Edits to a 63-residue minibinder against a Clostridium Aha1-like domain

Target sequence: MVYAKASALIEKQIEQVYEFVLNGENLKLWKHNIYNVKNTSGEPVDVGTVFSQEIRIPTGRIINADFKIIECEKNKKVAFEVLKGPYKPIGIYSLESIDNKTRVTFTMQEEVEMNEKTKAHIENVVNTIHGLKLYLEANK

Starting binder sequence: SLEKIKLVVIFFEQYGLKGLDIKANKKKIKKLFKKLAKEEGMEGSITFEEFFKLLEKAVKSAQ

The predicted pose of the binder on its target:
């Protein structure tokens, strides 16, 4: 099991942050490696909604990384499962309201054998949450 | 801008900040920024000073 998390305090109302994170098509707005992402299940977004996603990996190759919402709790939690490979990573956004701001904790976990390079990589992935902070605060 | 924010995201994803005091390591971060900006075709689109301010803002209140 490889597991990492990081948090950012975002100066936005929790409802705005929740709705932004719930809509997986928004990933292309702030994450650098999204080649394409689209809701293929329809609206409203709920448990079971699938997003078709193509990402560019460091080698420049484009791969599929479709993901499914597996849990959503309004203004509290959005969890998704990446539908790629045998160990399907799980990502979790946990939200907490603090003085009219939102603390978001991004957790990634994957059932693979512990490896220092993999641990370091997944830690870097969750630290991208700071980019979400920058994006949301720049847009109102 | 959006491209500038995405450069910060790439920086976090490639280098991370775990155990790194960004103020104390400004010279190291500047070297990494120059390499990253070149690789991403953003030389001349963003200054180190702009990037560093975004980086400081990104980690503000994370402690």
């Amino acid at each position: 099991m490889v597991y990492a998390k990081a948090s950012a305090l975002i100066e936005k109302q929790i409802e705005q942050v929740y709705e932004f994170v719930l809509n997986g098509e928004n990933l292309k707005l702030w994450k650098h490696n999204i080649y394409n992402v689209k809701n293929t299940s329809g609206e409203p977004v709920d448990v079971g909604t699938v997003f078709s996603q193509e990402i560019r990996i460091p080698t420049g190759r484009i791969i599929n990384a479709d993901f499914k919402i597996i849990e959503c709790e309004k203004n509290k939690k959005v969890a998704f499962e990446v539908l790629k490979g045998p160990y399907k990573p799980i990502g979790i956004y946990s939200l907490e309201s603090i003085d009219n701001k939102t603390r978001v904790t991004f957790t990634m976990q994957e059932e693979v054998e512990m490896n220092e390079k993999t641990k370091a990589h997944i830690e870097n992935v969750v630290n991208t949450i700071h980019g979400l902070k920058l994006y949301l605060e720049a847009n109102k | 801008s959006l491209e500038k924010i995405k450069l910060v995201v790439i920086f976090f994803e490639q280098y991370g900040l775990k155990g790194l005091d960004i103020k104390a390591n400004k010279k190291k971060i500047k070297k990494l920024f120059k390499k990253l900006a070149k690789e991403e075709g953003m030389e001349g689109s963003i200054t180190f000073e702009e990037f560093f301010k975004l980086l400081e803002k990104a980690v503000k209140s994370a402690q």

The target is an activator of Hsp90 ATPase homologue 1/2-like C-terminal domain-containing protein from Clostridium. The site takes in a helical stretch from Glu123 to Ala138, the helical Leu29 and Trp30, the loop Lys31–Asn33, and the strand residues Ser7, Leu9 and Arg103. All structures and outcomes here come from a prediction model, not from measurement, and real binding may differ.

Each mutant is compared with the parent sequence, the best design so far, and every edit refers to the binder. The first parent is the starting binder, which the model cannot place on the target with confidence.

1. A58E/V59T is predicted to diminish binding. The edits put an acid and a small polar side chain in place of two nonpolar residues of the binder's third helix. Neither parent nor mutant has a reliable pose, so contacts cannot explain the difference. The starting sequence stays.

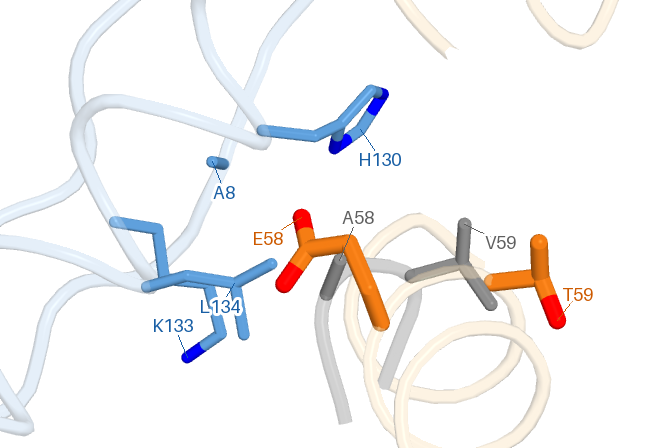
A58E/V59T with target Ala8, His130, Lys133 and Leu134, showing old side chains in gray, new ones in orange and target residues in blue. The close-ups each come from a single predicted structure, whose polar contacts are dashed; the text goes by what most predictions agree on, which may be fewer bonds.

2. V8A/S61G is predicted to boost binding greatly, and the binder now docks in a definite position. Ala8, in the first helix, grazes target Leu134, while Gly61, in the C-terminal tail, just reaches target Leu9. Both edits remove bulk, which may let the binder settle closer, though their shares cannot be separated. This becomes the parent sequence.

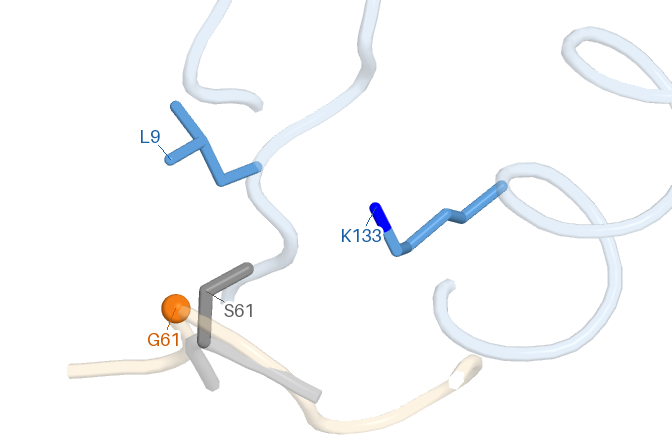
S61G with target Leu9 and Lys133.

3. E13D/Y15R is predicted to diminish binding. In the parent, first-helix Glu13 rests against target His32 and Thr128. The shorter Asp keeps His32, forms a salt bridge with target Lys31 and hydrogen-bonds to the backbone of that loop, but leaves Thr128. Loop residue 15 only brushes target Asn124 as either Tyr or Arg, and binder Gln14 loses its backbone hydrogen bond to Asn124. Neither edit is kept.

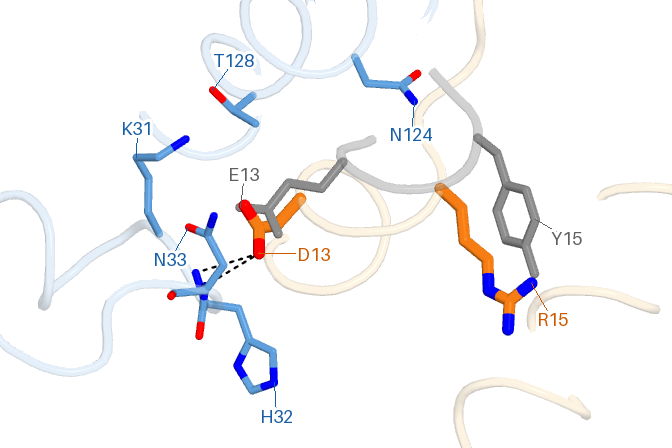
E13D/Y15R with target Lys31, His32, Asn33, Asn124 and Thr128.

4. V9K/G61S is predicted to diminish binding sharply and is discarded. First-helix Val9 sits against target Trp30 and Gly131. Lys keeps Trp30 and hydrogen-bonds to the backbone of target Leu29, but gives up Gly131, and a charge may be costly in this largely nonpolar spot. The restored Ser61 presses on target Leu9, while binder Lys57 comes off target Leu134. Either edit could be responsible.

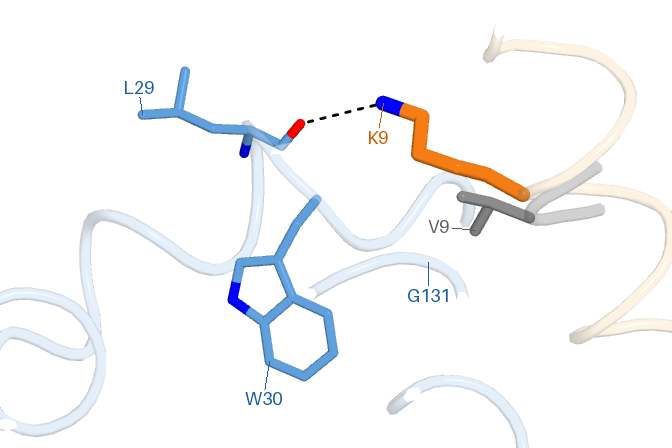
V9K with target Leu29, Trp30 and Gly131.

5. For E13D/N25E, the prediction is diminished binding. Asp13 again pairs with target Lys31 and bonds to the His32 backbone while losing Thr128. Position 25, in the second helix, has no lasting target contact before or after. That makes the shortened acid the likelier cause, although it is not isolated. The parent is unchanged.

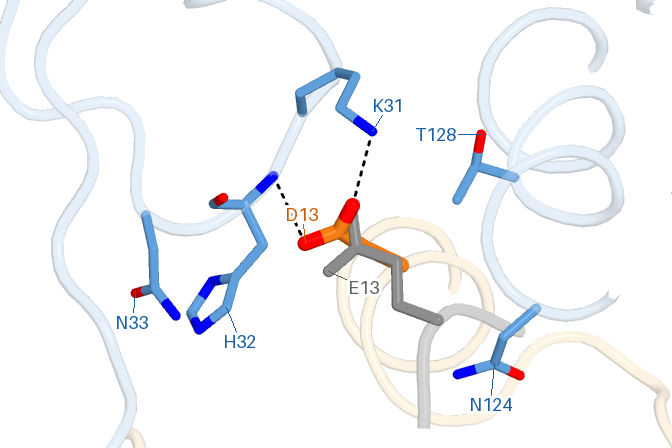
E13D with target Lys31, His32, Asn33, Asn124 and Thr128.

6. V9M/K60E is predicted to boost binding. Met9 covers target Trp30 and Gly131 as Val did, and its longer, flexible nonpolar chain may fit them more closely. Tail residue 60 stays at the fringe of target Leu9 and Lys133, where an acid could suit the nearby positive charge, though no salt bridge appears. Binder Glu13 gains contact with target Lys31, and the backbone of binder Gln63 bonds to target Ser7. Both edits enter the parent sequence.

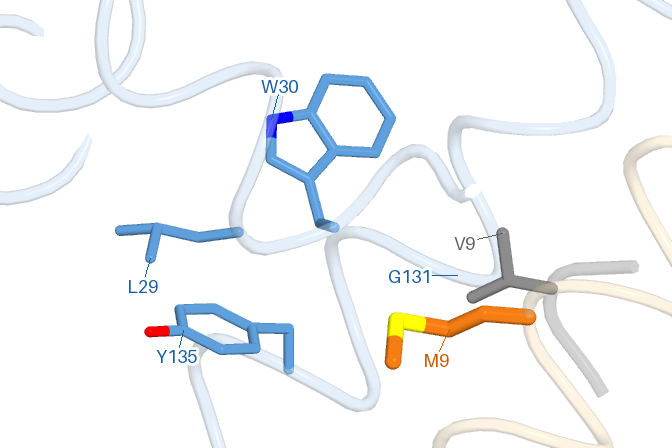
V9M with target Leu29, Trp30, Gly131 and Tyr135.

7. K18M/A62V leaves predicted binding about the same. Replacing loop residue Lys18 removes its salt bridge with target Glu123, and Met only skims target Asn127. In the tail, Ala62 lightly touches target Ser7 and His130, whereas Val lies against Ser7 and Ala8. Binder Gln63 loses its hold on target Ser7 and Arg103. The new packing may offset these losses, but the edits are not carried forward.

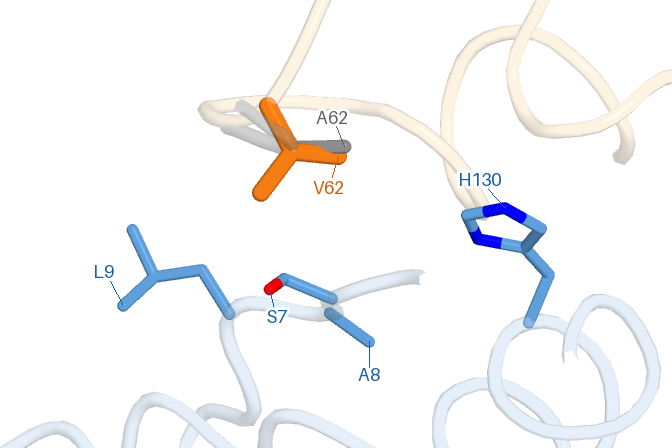
A62V with target Ser7, Ala8, Leu9 and His130.

8. E13A is predicted to diminish binding. Glu13 lies along target Lys31, His32 and Thr128 and hydrogen-bonds to the His32 backbone, whereas Ala makes only faint contact with Asn124 and Thr128. Binder Lys18 also stops packing against target Glu123. This lone edit shows that the Glu side chain matters in the model, probably because it both spans the gap between the target's loop and helix and offers a hydrogen-bond acceptor. Glu13 stays.

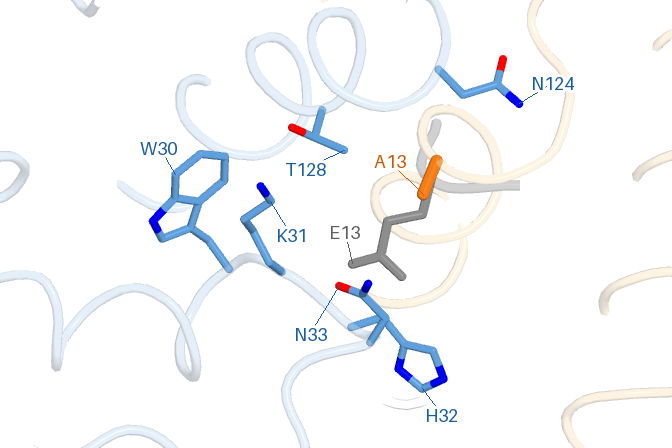
E13A with target Trp30, Lys31, His32, Asn33, Asn124 and Thr128.

9. With A58G, predicted binding is essentially unchanged. Third-helix Ala58 nestles against target His130 and Leu134 and hydrogen-bonds to His130 through its backbone. Gly keeps the bond and loses the packing, which suggests that the close approach of the main chain matters more than the methyl group. The parent retains Ala.

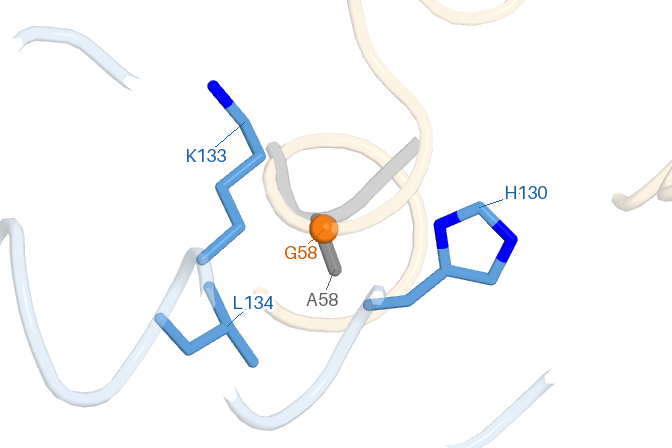
A58G with target His130, Lys133 and Leu134.

10. E13D/A58L is predicted to diminish binding severely, and the model can no longer settle on a pose. The parent's contacts from Glu13 to the target loop and from Ala58 to target His130 and Leu134 have no dependable counterpart. Earlier Asp13 mutants still docked, so suspicion falls on Leu58, which may be too bulky where the backbone runs so near the target. Both edits are dropped.

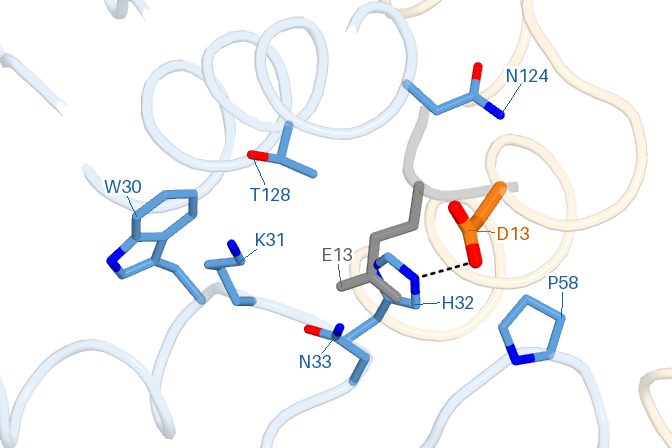
E13D with target Trp30, Lys31, His32, Asn33, Pro58, Asn124 and Thr128.

11. Diminished binding is predicted for M9Q/E13D. Gln9 is close to Met in size but polar, and it leaves target Trp30 to hydrogen-bond with His32 and the Gly131 backbone. Asp13 keeps Lys31 and the bond to the His32 backbone, but no longer packs against His32 or Thr128. The added hydrogen bonds apparently do not repay the lost packing, and the mutant is set aside.

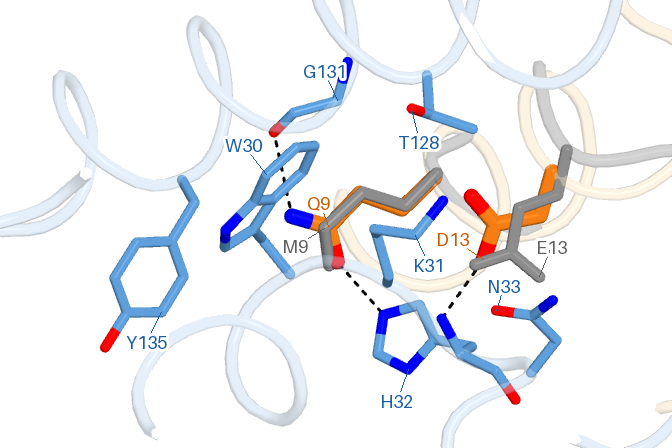
M9Q/E13D with target Trp30, Lys31, His32, Asn33, Thr128, Gly131 and Tyr135.

12. E13A/S45L is predicted to diminish binding. Ala13 again forfeits the hydrogen bond to the target loop and merely brushes His32, Asn124 and Thr128. Loop residue 45 makes no steady contact with the target as Ser or Leu. The result resembles E13A alone, so losing Glu is enough to account for it. The parent stands.

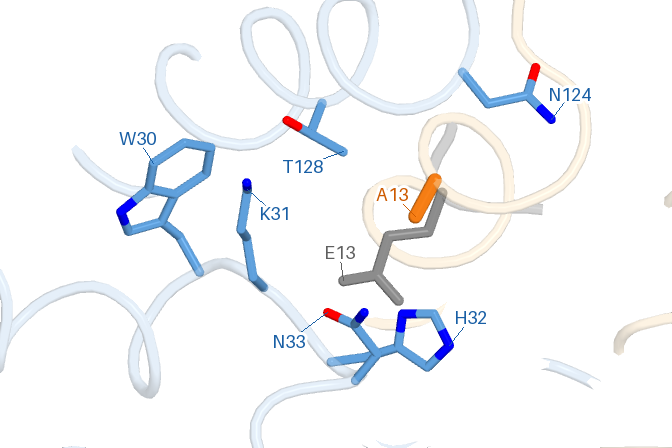
E13A with target Trp30, Lys31, His32, Asn33, Asn124 and Thr128.

13. K18I/V59A is predicted to diminish binding and is not adopted. Ile18 loses the salt bridge with target Glu123, and Ala59 no longer reaches target His130, against which Val packs. Binder Ala58 also loses its packing and backbone bond with His130. A new salt bridge from binder Lys57 to target Glu137 does not compensate. Since the K18M mutant lost the Glu123 bridge at no net cost, the disruption around His130 may matter more.

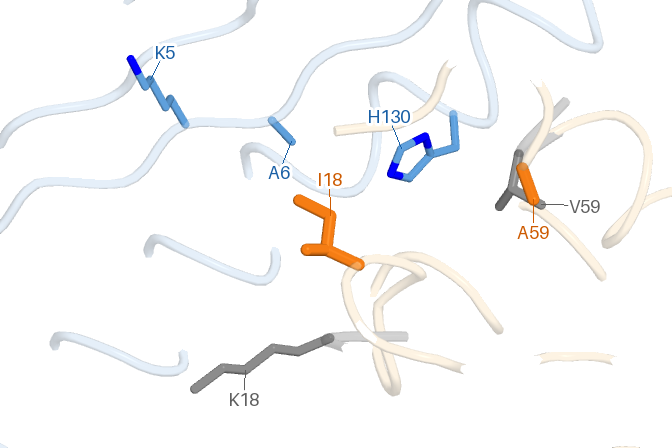
K18I/V59A with target Lys5, Ala6 and His130, the old binder laid onto the new pose.

14. K6H is expected to diminish binding. First-helix Lys6 lies against target His32, and His keeps that contact while adding a hydrogen bond. The only contact lost is far along the chain, between binder Gln63 and target Arg103, so the contacts give no clear explanation. Lys6 remains.

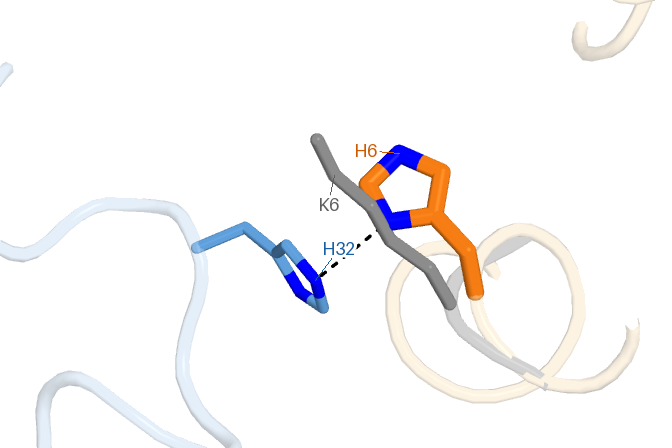
K6H with target His32.

15. V59T/G61S is predicted to diminish binding. Thr59 still meets target His130, but with a hydroxyl in place of one of Val's methyl groups. Ser61, like Gly, only grazes target Leu9, yet binder Gln63 lets go of target Ser7 and Arg103. Gly may allow a tail conformation that Ser disfavors, though Thr59 could also contribute. Neither edit is retained.

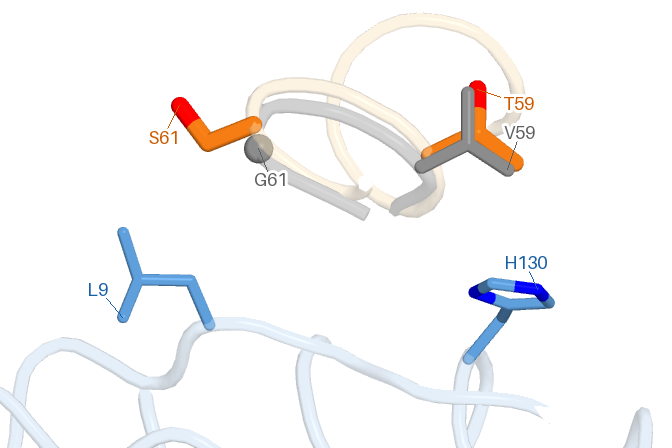
V59T/G61S with target Leu9 and His130.

16. A62L is predicted to diminish binding steeply. Leu trades Ala's light touch on target Ser7 and His130 for packing on Ser7 and Ala8, and binder Gln63 loses Ser7 and Arg103. The Val62 mutant showed the same changes with no net penalty, so they do not explain the size of the drop. The larger Leu may simply be harder to accommodate beside the strand. Ala62 is kept.

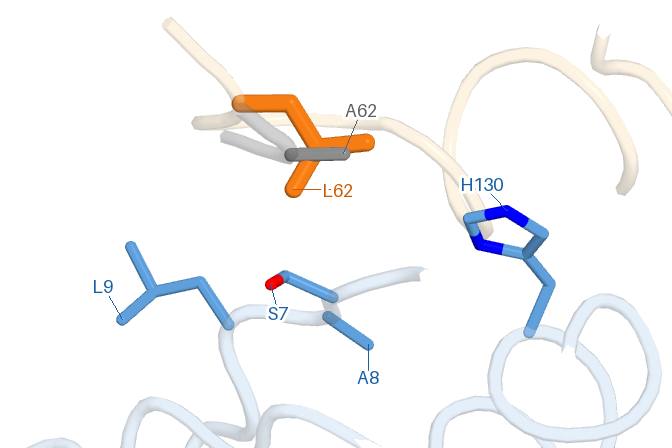
A62L with target Ser7, Ala8, Leu9 and His130.

17. For L2V/L54F, the model predicts diminished binding. At the start of the first helix, Leu2 just reaches target Asn139, while Val packs against Tyr135. Third-helix residue 54 barely meets target Leu134 as Leu or Phe, so the ring adds bulk without useful contact and might disturb the binder's own packing. Binder Gln63 again loses target Ser7 and Arg103. The parent carries on unchanged.

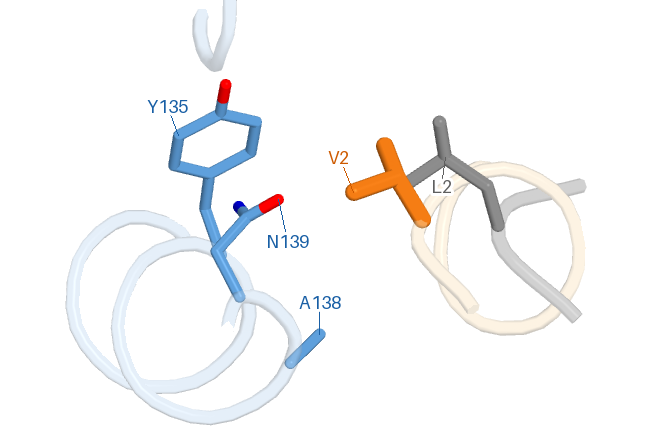
L2V with target Tyr135, Ala138 and Asn139.

18. I10V/E60K is predicted to diminish binding. First-helix Val10 still packs against target His32, with one carbon fewer than Ile. Lys60 remains on the edge of target Leu9 and Lys133, where it may meet some repulsion from the like charge. The backbone bond from binder Gln63 to target Ser7, which arrived with V9M/K60E, disappears. Neither edit is isolated, and neither is kept.

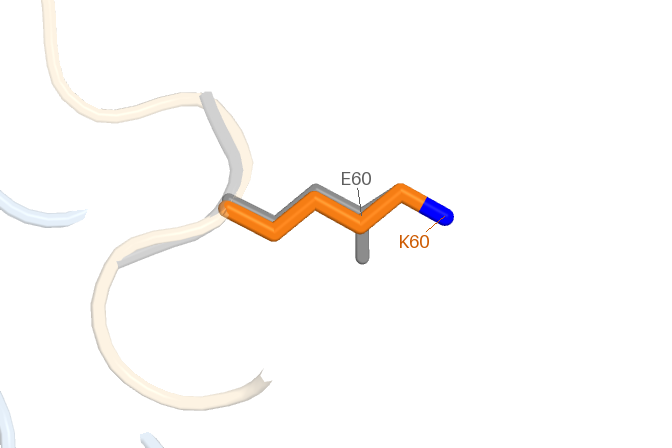
E60K, with no target residue close enough to be drawn.

19. L17I is predicted to boost binding. Loop residue Leu17 only skims target Asn127, whereas Ile17 hydrogen-bonds to it through the backbone. Binder Gly19 gains a backbone bond to Asn127 too, binder Phe12 packs against it, and Glu13 exchanges packing on target Lys31 for Asn33. The benefit seems indirect: branching near the main chain may favor a loop shape that presents the backbone to the Asn127 amide. The edit is kept.

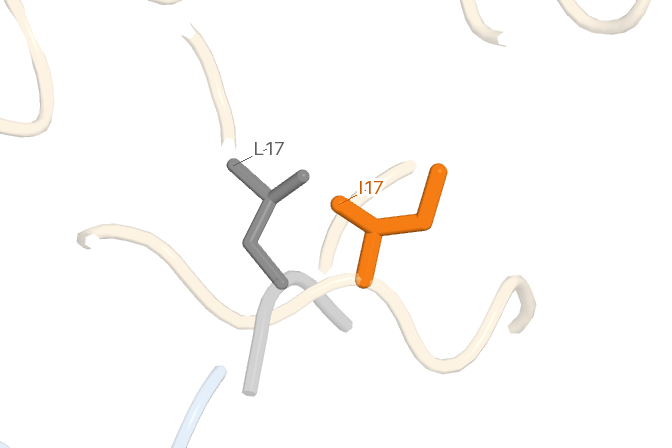
L17I, with no target residue close enough to be drawn.

The L17I mutant is the best design overall, combining V8A/S61G/V9M/K60E/L17I. It has a confidently modelled interface and is predicted to bind far better than the starting binder.

Final binder sequence: SLEKIKLAMIFFEQYGIKGLDIKANKKKIKKLFKKLAKEEGMEGSITFEEFFKLLEKAVEGAQ

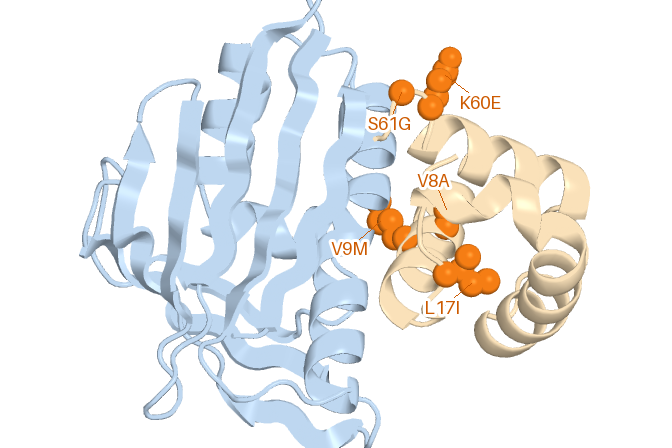
The final complex, with the target in pale blue, the binder in pale orange and side chains that differ from the start as orange spheres.

Against this target, the predictions favor a first helix that offers nonpolar side chains: in the final model, binder Leu2, Ile5 and Met9 cover target Tyr135, Leu134 and Trp30, and Ile10 rests on target His32. Binder position 13 is best served by Glu, long enough to reach target Thr128 while bonding to the backbone of His32 and Asn33. Target Asn127 takes backbone hydrogen bonds from binder Phe12, Ile17 and Gly19, an arrangement favored by Ile over Leu at 17. Binder Lys18 pairs with target Glu123, though this bridge is not shown to be essential.

Around target His130 and Leu134, the predictions favor a close approach, with Ala or Gly at binder position 58, Val at 59 and Lys57 lying against Leu134. Small residues at binder positions 8 and 61 arrive together with the first confident pose. The preferred tail, Glu60–Gly61–Ala62–Gln63, runs beside the target's strands and makes backbone bonds to Ser7 and Arg103.

The clearest substitutions to avoid, each tested alone, are Ala at 13, His at 6 and Leu at 62. Asp at 13, Lys or Gln at 9, Leu at 58, Thr or Ala at 59 and a return to Ser at 61 also look unfavorable, though always alongside another edit. Several of these mutants gain hydrogen bonds or salt bridges and are still predicted to bind less well, so a new polar contact is a poor reason to give up a close fit.